The target is a fatty acid-binding protein from Caligidae.

Target sequence: MTPEYAGKYQRVSEENFESTLNELGLNFFLRKAALFSSPIMEISGKEDKWTIANSTLIKSIKMDFVFGVPFEEVSPDGRRCKTVVRREGLTRWITEQKALEEGKKDVVVIRDFSEDGKIINVMMTVGDVTSRQKFKKIS

Starting nanobody, numbered sequentially along the chain: EVQLVESGGGLVQPGRSLTLSCAASGFTFPIYLMGWYRQAPGKQRELVAAIRDTRAAYADSVKGRFTISRDNAKNSIYLQMNSLRPEDTALYYCAASEEGDISSPYWGQGTQVTVSS

All structures and outcomes described here were predicted by a model, and none was measured.

## Round 1: position 56

Changing binder Ala56 to Thr increased predicted affinity. This CDR2 residue only grazed target Leu57 before and after, so the contacts did not explain the gain. The variant became the parent, the design on which further changes were made.

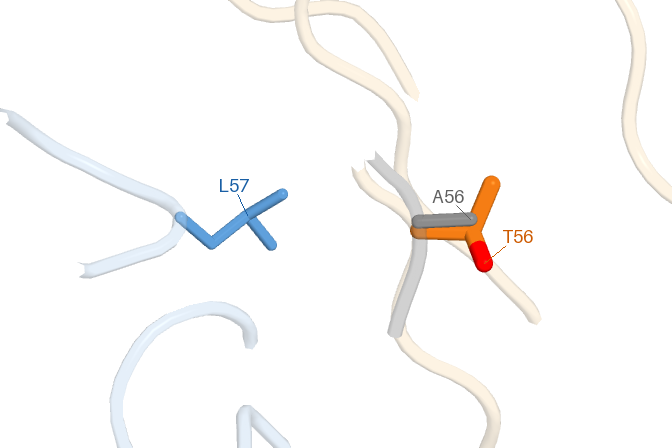
Ala56 to Thr beside target Leu57, with the old side chain gray, the new one orange and the target blue. In every panel, a dashed line is a polar contact in that particular model; only those that persist from model to model count as bonds in the text.

## Round 2: positions 33, 102 and 105

With Leu33 to Ile in CDR1, and Ile102 to Thr and Pro105 to Asp in CDR3, the binder ranked higher. Ile33 still lay against target Phe29 and Leu57. Thr102 gave up target Leu26 and Asp77 but kept Leu30 and the main-chain hydrogen bonds to Asn27.

Asp105 added hydrogen bonds to the backbone of target Phe28 and Phe29. These residues begin a helix, where exposed amides suit a carboxylate, so capping the helix plausibly helped, though no change was tested alone. All three were carried forward.

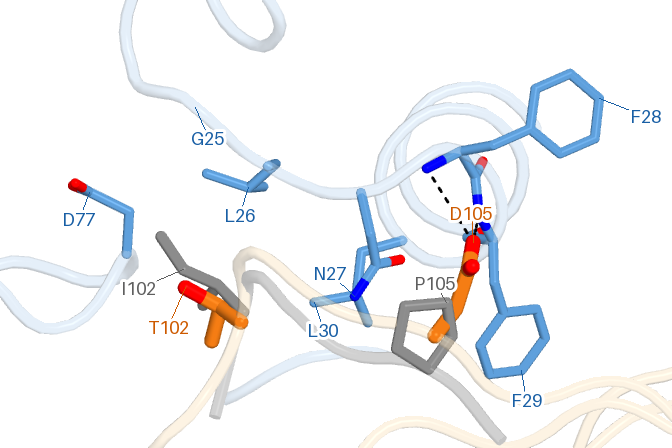
Ile102 to Thr and Pro105 to Asp near target Asn27, Phe28, Phe29 and Leu30.

## Round 3: positions 34, 59 and 96

Met34 to Tyr, Ala59 to Trp and Ala96 to Trp, one in each CDR, made the binder inferior by the score. Positions 34 and 96 still only brushed target Phe29, and Trp59 rested on target Phe36 as alanine had. The rings apparently added bulk without finding new partners, and the parent stayed.

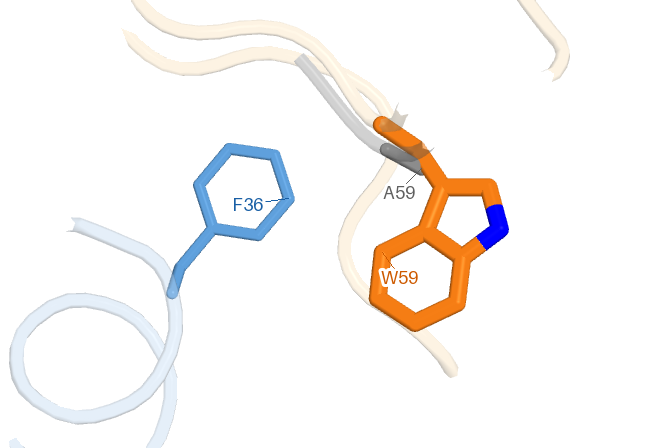
Ala59 to Trp beside target Phe36.

## Round 4: positions 102 and 105

Binder changes Thr102 to Leu and Asp105 to Ile decreased predicted affinity sharply. Leu102 left target Asn27 for Leu26, Ala34, Pro76 and Asp77, while Ile105 touched the target helix without hydrogen bonding to it. Hydrophobic contact seemed a poor substitute for the polar anchors of CDR3.

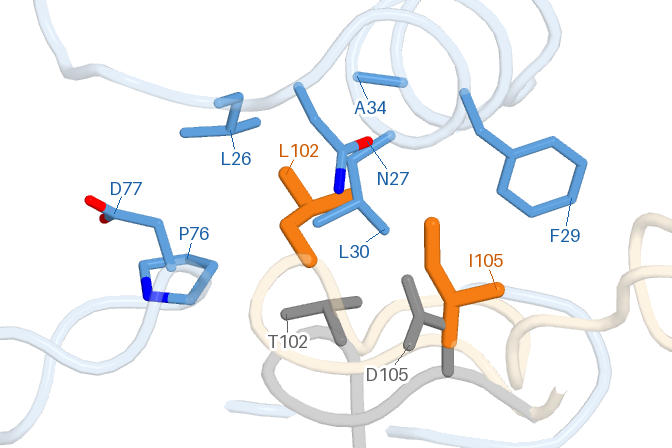
Thr102 to Leu and Asp105 to Ile near target Asn27, Phe29 and Asp77, with the old binder laid onto the new pose.

## Round 5: positions 57 and 104

The binder with Ala57 to Val and Ser104 to Thr was superior by the score. Ala57 had reached only target Phe36, whereas valine also met Ser37 and Leu57, spanning a helix and a neighbouring loop. In CDR3, Thr104 kept the main-chain bond to target Asn27. Better packing at 57 was the likelier explanation, although it was not isolated. Both changes entered the parent.

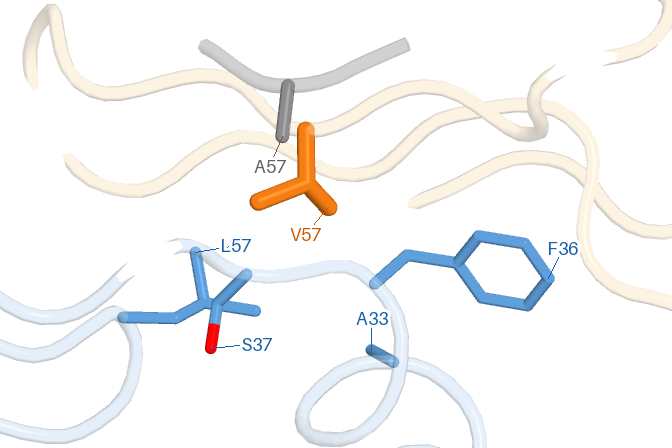
Ala57 to Val among target Ala33, Phe36, Ser37 and Leu57.

## Round 6: positions 33, 97 and 105

After Ile33 to Leu, Ser97 to Phe and Asp105 to Pro, the binder ranked far lower. Ile33 had by now been touching target Phe29, Leu30, Leu57 and Ile58, of which leucine kept only Leu57. Phe97 lost the hydrogen bond to target Asn27, and Pro105 lost the helix cap. Any of these losses could have contributed.

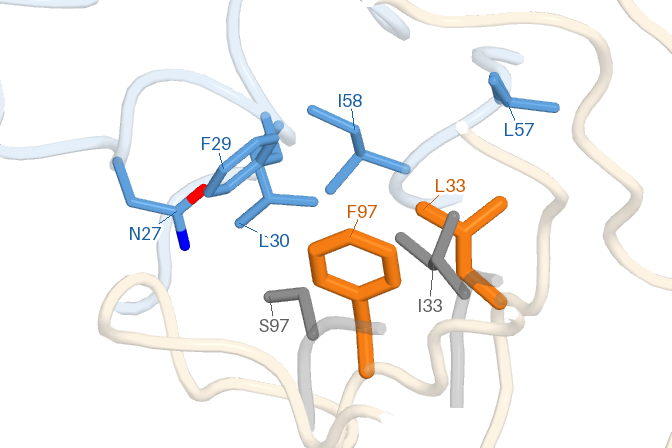
Ser97 to Phe and Ile33 to Leu near target Asn27, Phe29, Leu30 and Leu57.

## Round 7: positions 35, 102 and 105

Gly35 to Arg, Thr102 to Arg and Asp105 to Arg gave the binder a much lower predicted affinity. It could not be placed reliably, so its new contacts were unknown. In the parent, Gly35 sat at the edge of target Phe29, probably with little room for arginine, and a positive charge at 105 would be ill suited to the start of a helix.

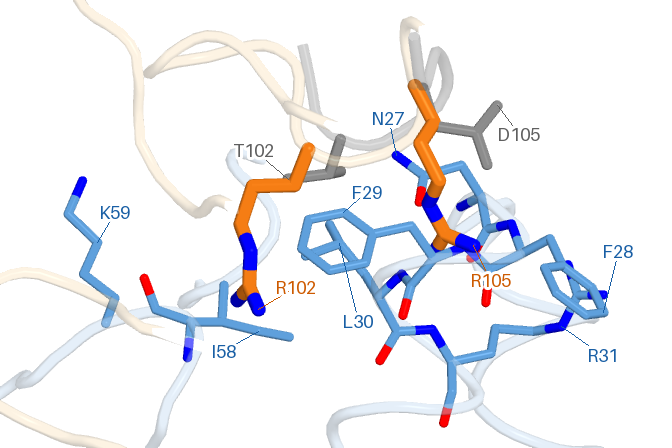
Thr102 to Arg and Asp105 to Arg laid onto the parent's pose, near target Asn27, Phe29, Arg31 and Lys59.

## Round 8: positions 33, 35 and 58

Combining Ile33 to Gln, Gly35 to Glu and Tyr58 to Phe left the binder far inferior by the score, with no trustworthy pose. Tyr58 had only skimmed target Phe36. The likelier trouble was placing polar or charged groups at 33 and 35, facing the hydrophobic patch around target Phe29.

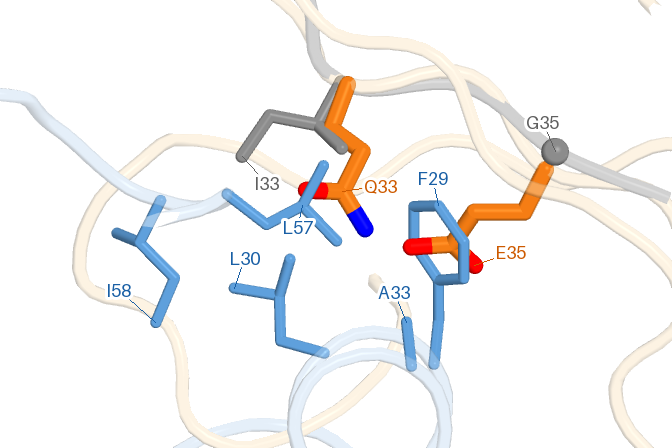
Ile33 to Gln and Gly35 to Glu laid onto the parent's pose, near target Phe29, Leu30 and Leu57.

## Round 9: positions 54, 102 and 103

Thr54 to Gly, Thr102 to Arg and Ser103 to Ala ranked the binder lower. Position 54 had no lasting contact either way. Arg102 lost target Asn27 and Leu30 and came near target Lys104, where like charges may have repelled. A new main-chain bond from Ala103 to target Asn27 evidently did not compensate.

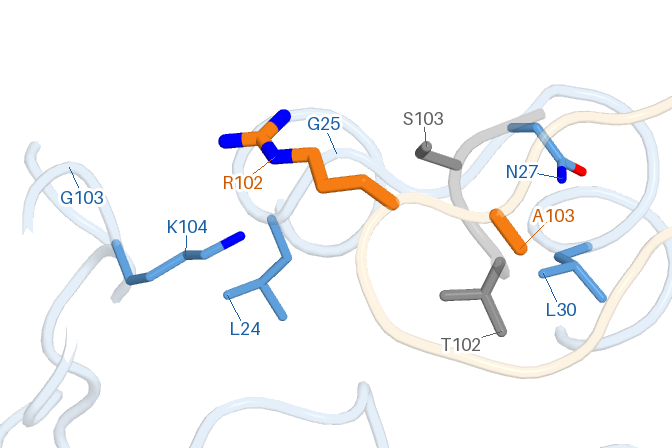
Thr102 to Arg and Ser103 to Ala near target Asn27 and Lys104, with the old binder laid onto the new pose.

## Round 10: positions 55 and 105

With binder Arg55 to Val and Asp105 to Arg, predicted affinity decreased greatly, and the pose was uncertain. In the parent, Arg55 hydrogen bonded to target Ser55 and lay along Thr56 and Leu57. Valine has neither that reach nor a polar tip, so the variant probably lost a CDR2 anchor along with the helix cap.

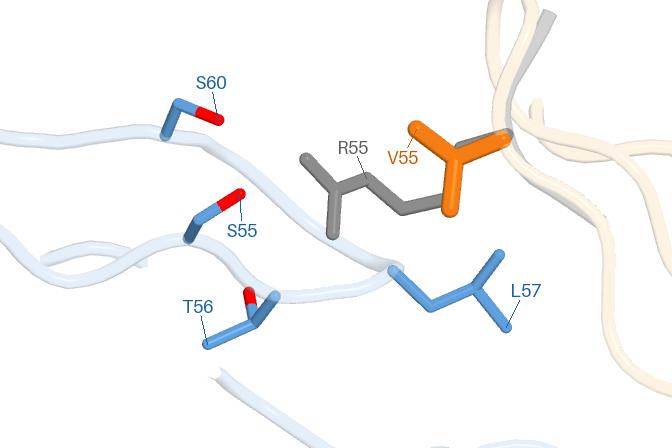
Arg55 to Val laid onto the parent's pose, near target Ser55, Thr56 and Leu57.

## Round 11: positions 57, 102 and 105

The binder carrying Val57 to Ile, Thr102 to Phe and Asp105 to Glu ranked much lower. Ile57 traded target Phe36 and Ser37 for Ala33, while Phe102 kept its bonds and added target Asp77. Glu105 retained the charge but no longer bonded to the target helix, suggesting that geometry mattered there beyond charge.

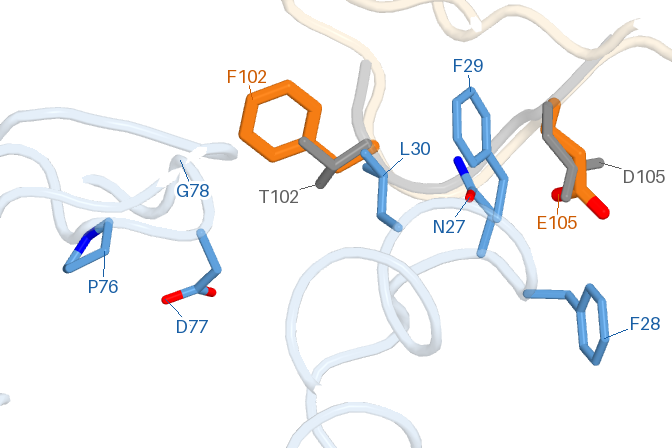
Thr102 to Phe and Asp105 to Glu near target Asn27, Phe28, Phe29 and Asp77.

## Round 12: positions 97 and 104

Ser97 to Asn and Thr104 to Ser, both in the binder's CDR3, lowered predicted affinity. Ser104 held the main-chain bond to target Asn27, but Asn97 lost both Asn27 and Phe29 on the target, keeping only Leu30. Even a modestly larger polar group may have fitted poorly at 97.

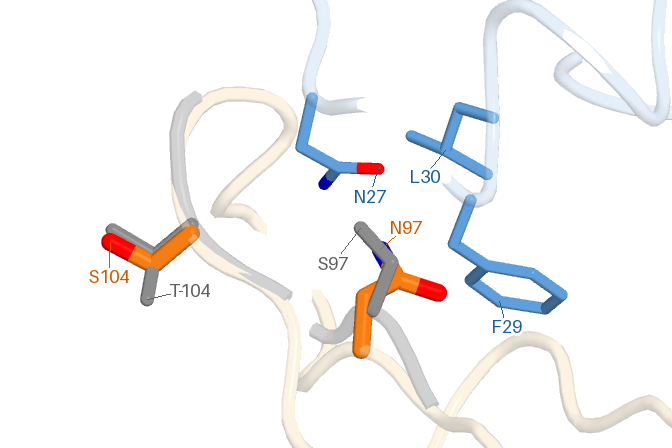
Ser97 to Asn and Thr104 to Ser near target Asn27, Phe29 and Leu30.

## Round 13: positions 97 and 105

Pairing Ser97 to Ala with Asp105 to Gln gave a binder inferior by the score. Ala97 packed as before but had no hydroxyl for target Asn27. Gln105 preserved the bonds to the helix backbone, though without the charge or the packing against target Phe29. Those surviving bonds may explain why the drop was smaller than in the other rounds that replaced Asp105.

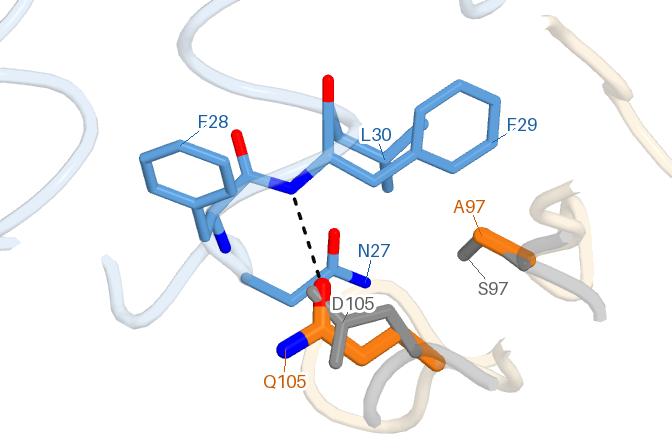
Asp105 to Gln and Ser97 to Ala near target Asn27, Phe28 and Phe29.

## Round 14: positions 52 and 102

When the binder took Arg52 to Trp and Thr102 to His, predicted affinity decreased. Trp52 stayed on target Leu57 but lost Ile58 and the hydrogen bonds to the Thr56 and Leu57 backbone. His102 kept its bonds and added target Ile58 and Asp77. The loosened hold on the target loop, whose carbonyls suit arginine, was a plausible cause.

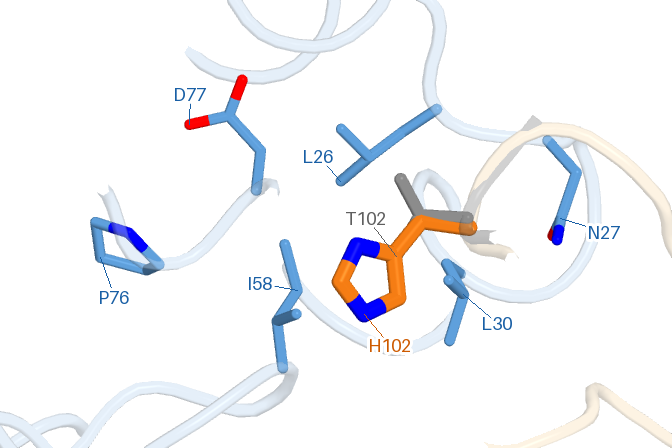
Thr102 to His near target Asn27, Leu30, Ile58 and Asp77.

## Round 15: positions 58 and 59

With Tyr58 to Arg and Ala59 to Ser in CDR2, the binder ranked lower. Both positions met target Phe36 much as before, and binder Leu47 slipped off target Ala33. The contacts explained little, though added polarity beside the ring may have been unfavorable.

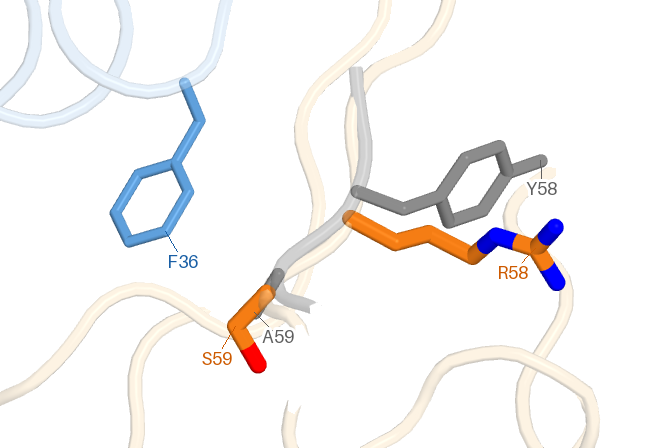
Ala59 to Ser and Tyr58 to Arg beside target Phe36.

## Round 16: position 95

Binder Ala95 to Arg, on its own, made predicted affinity far lower. Ala95, at the base of CDR3, had sat against target Phe29, and with arginine no dependable pose emerged. A long charged side chain probably crowded the space that received this ring.

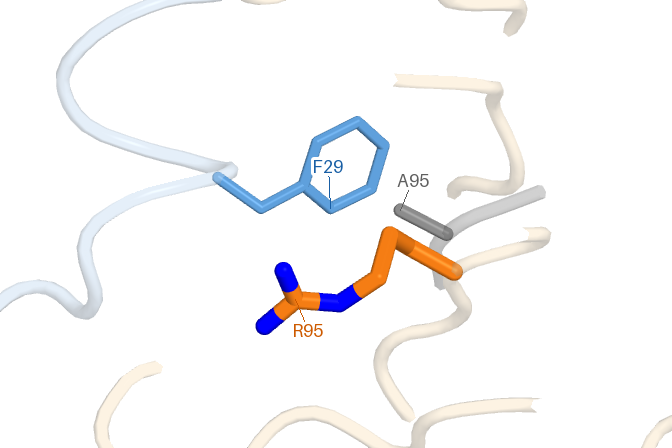
Ala95 to Arg beside target Phe29.

## Round 17: positions 50, 59 and 102

Ala50 to Leu, Ala59 to Met and Thr102 to Lys produced a binder inferior by the score. Leu50 kept target Phe29 and reached Ala33, but binder Tyr37 and Leu47 lost that alanine, perhaps through crowding. Met59 remained on target Phe36. Lys102 kept its bonds and touched target Asp77, yet also approached the like charge of target Lys59.

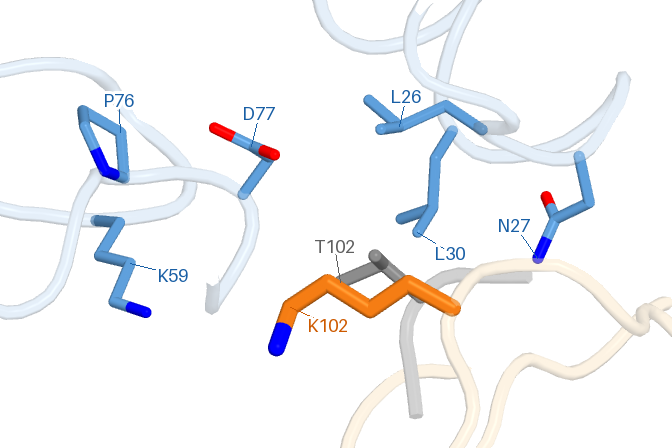
Thr102 to Lys near target Asn27, Leu30, Lys59 and Asp77.

## Round 18: position 97

With Ser97 to Phe alone, the binder ranked far lower. The ring still touched target Phe29 and Leu30, but the bond to Asn27 was gone, and binder Tyr37, Ala50 and Arg52 also lost contacts. Alanine and asparagine had lost the same bond in variants that fell less, so bulk probably added to the cost. This change could account for much of the drop in round 6.

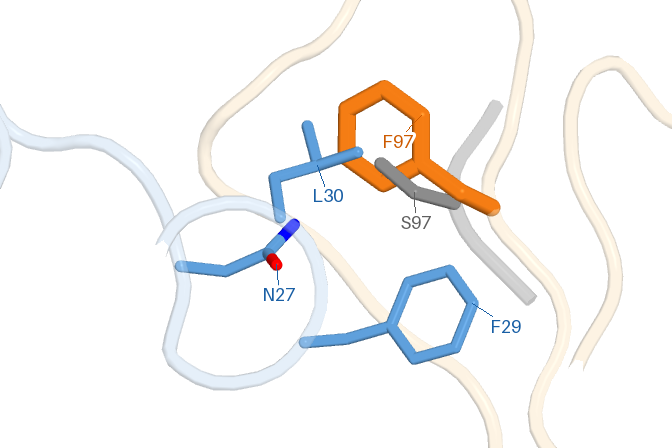
Ser97 to Phe near target Asn27, Phe29 and Leu30.

## The resulting design

The round 5 design was the best overall and ranked far higher than the start. It carried Leu33 to Ile, Ala56 to Thr, Ala57 to Val, Ile102 to Thr, Ser104 to Thr and Pro105 to Asp, and its interface was predicted with confidence.

Final sequence: EVQLVESGGGLVQPGRSLTLSCAASGFTFPIYIMGWYRQAPGKQRELVAAIRDTRTVYADSVKGRFTISRDNAKNSIYLQMNSLRPEDTALYYCAASEEGDTSTDYWGQGTQVTVSS

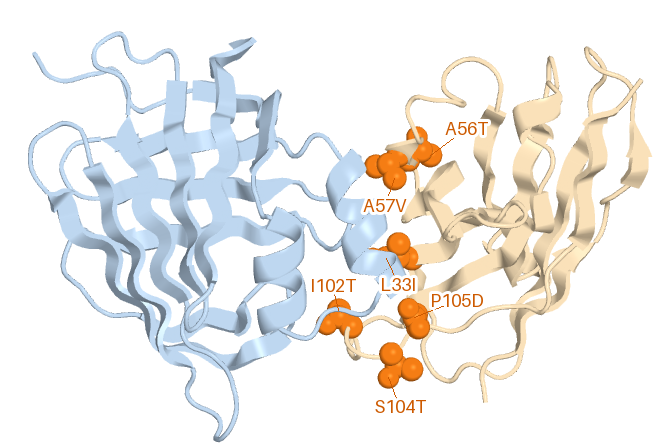
The final complex, with the target pale blue, the binder pale orange and side chains that differ from the start as orange spheres.

## What this target wants

The predictions favored a snug, uncharged socket for target Phe29, lined by binder Ile33, Tyr37 and Trp107, with small residues at Gly35, Ala50 and Ala95. Beside it, binder Leu47, Val57 and Ala59 covered target Phe36 with aliphatic side chains.

They also favored polar anchors around this patch. In CDR3, Asp105 capped the target helix, while the Ser97 hydroxyl and the main chain of Thr102 and Thr104 held target Asn27. In CDR2, the long donors Arg52 and Arg55 gripped the target from Ser55 to Ile58.

The clearest things to avoid, each tested alone, were arginine at binder position 95 and phenylalanine at 97. Combined changes argued less directly against replacing Asp105, placing a charge at 35, putting a positive residue at 102 near the target's lysines, or giving up either CDR2 arginine.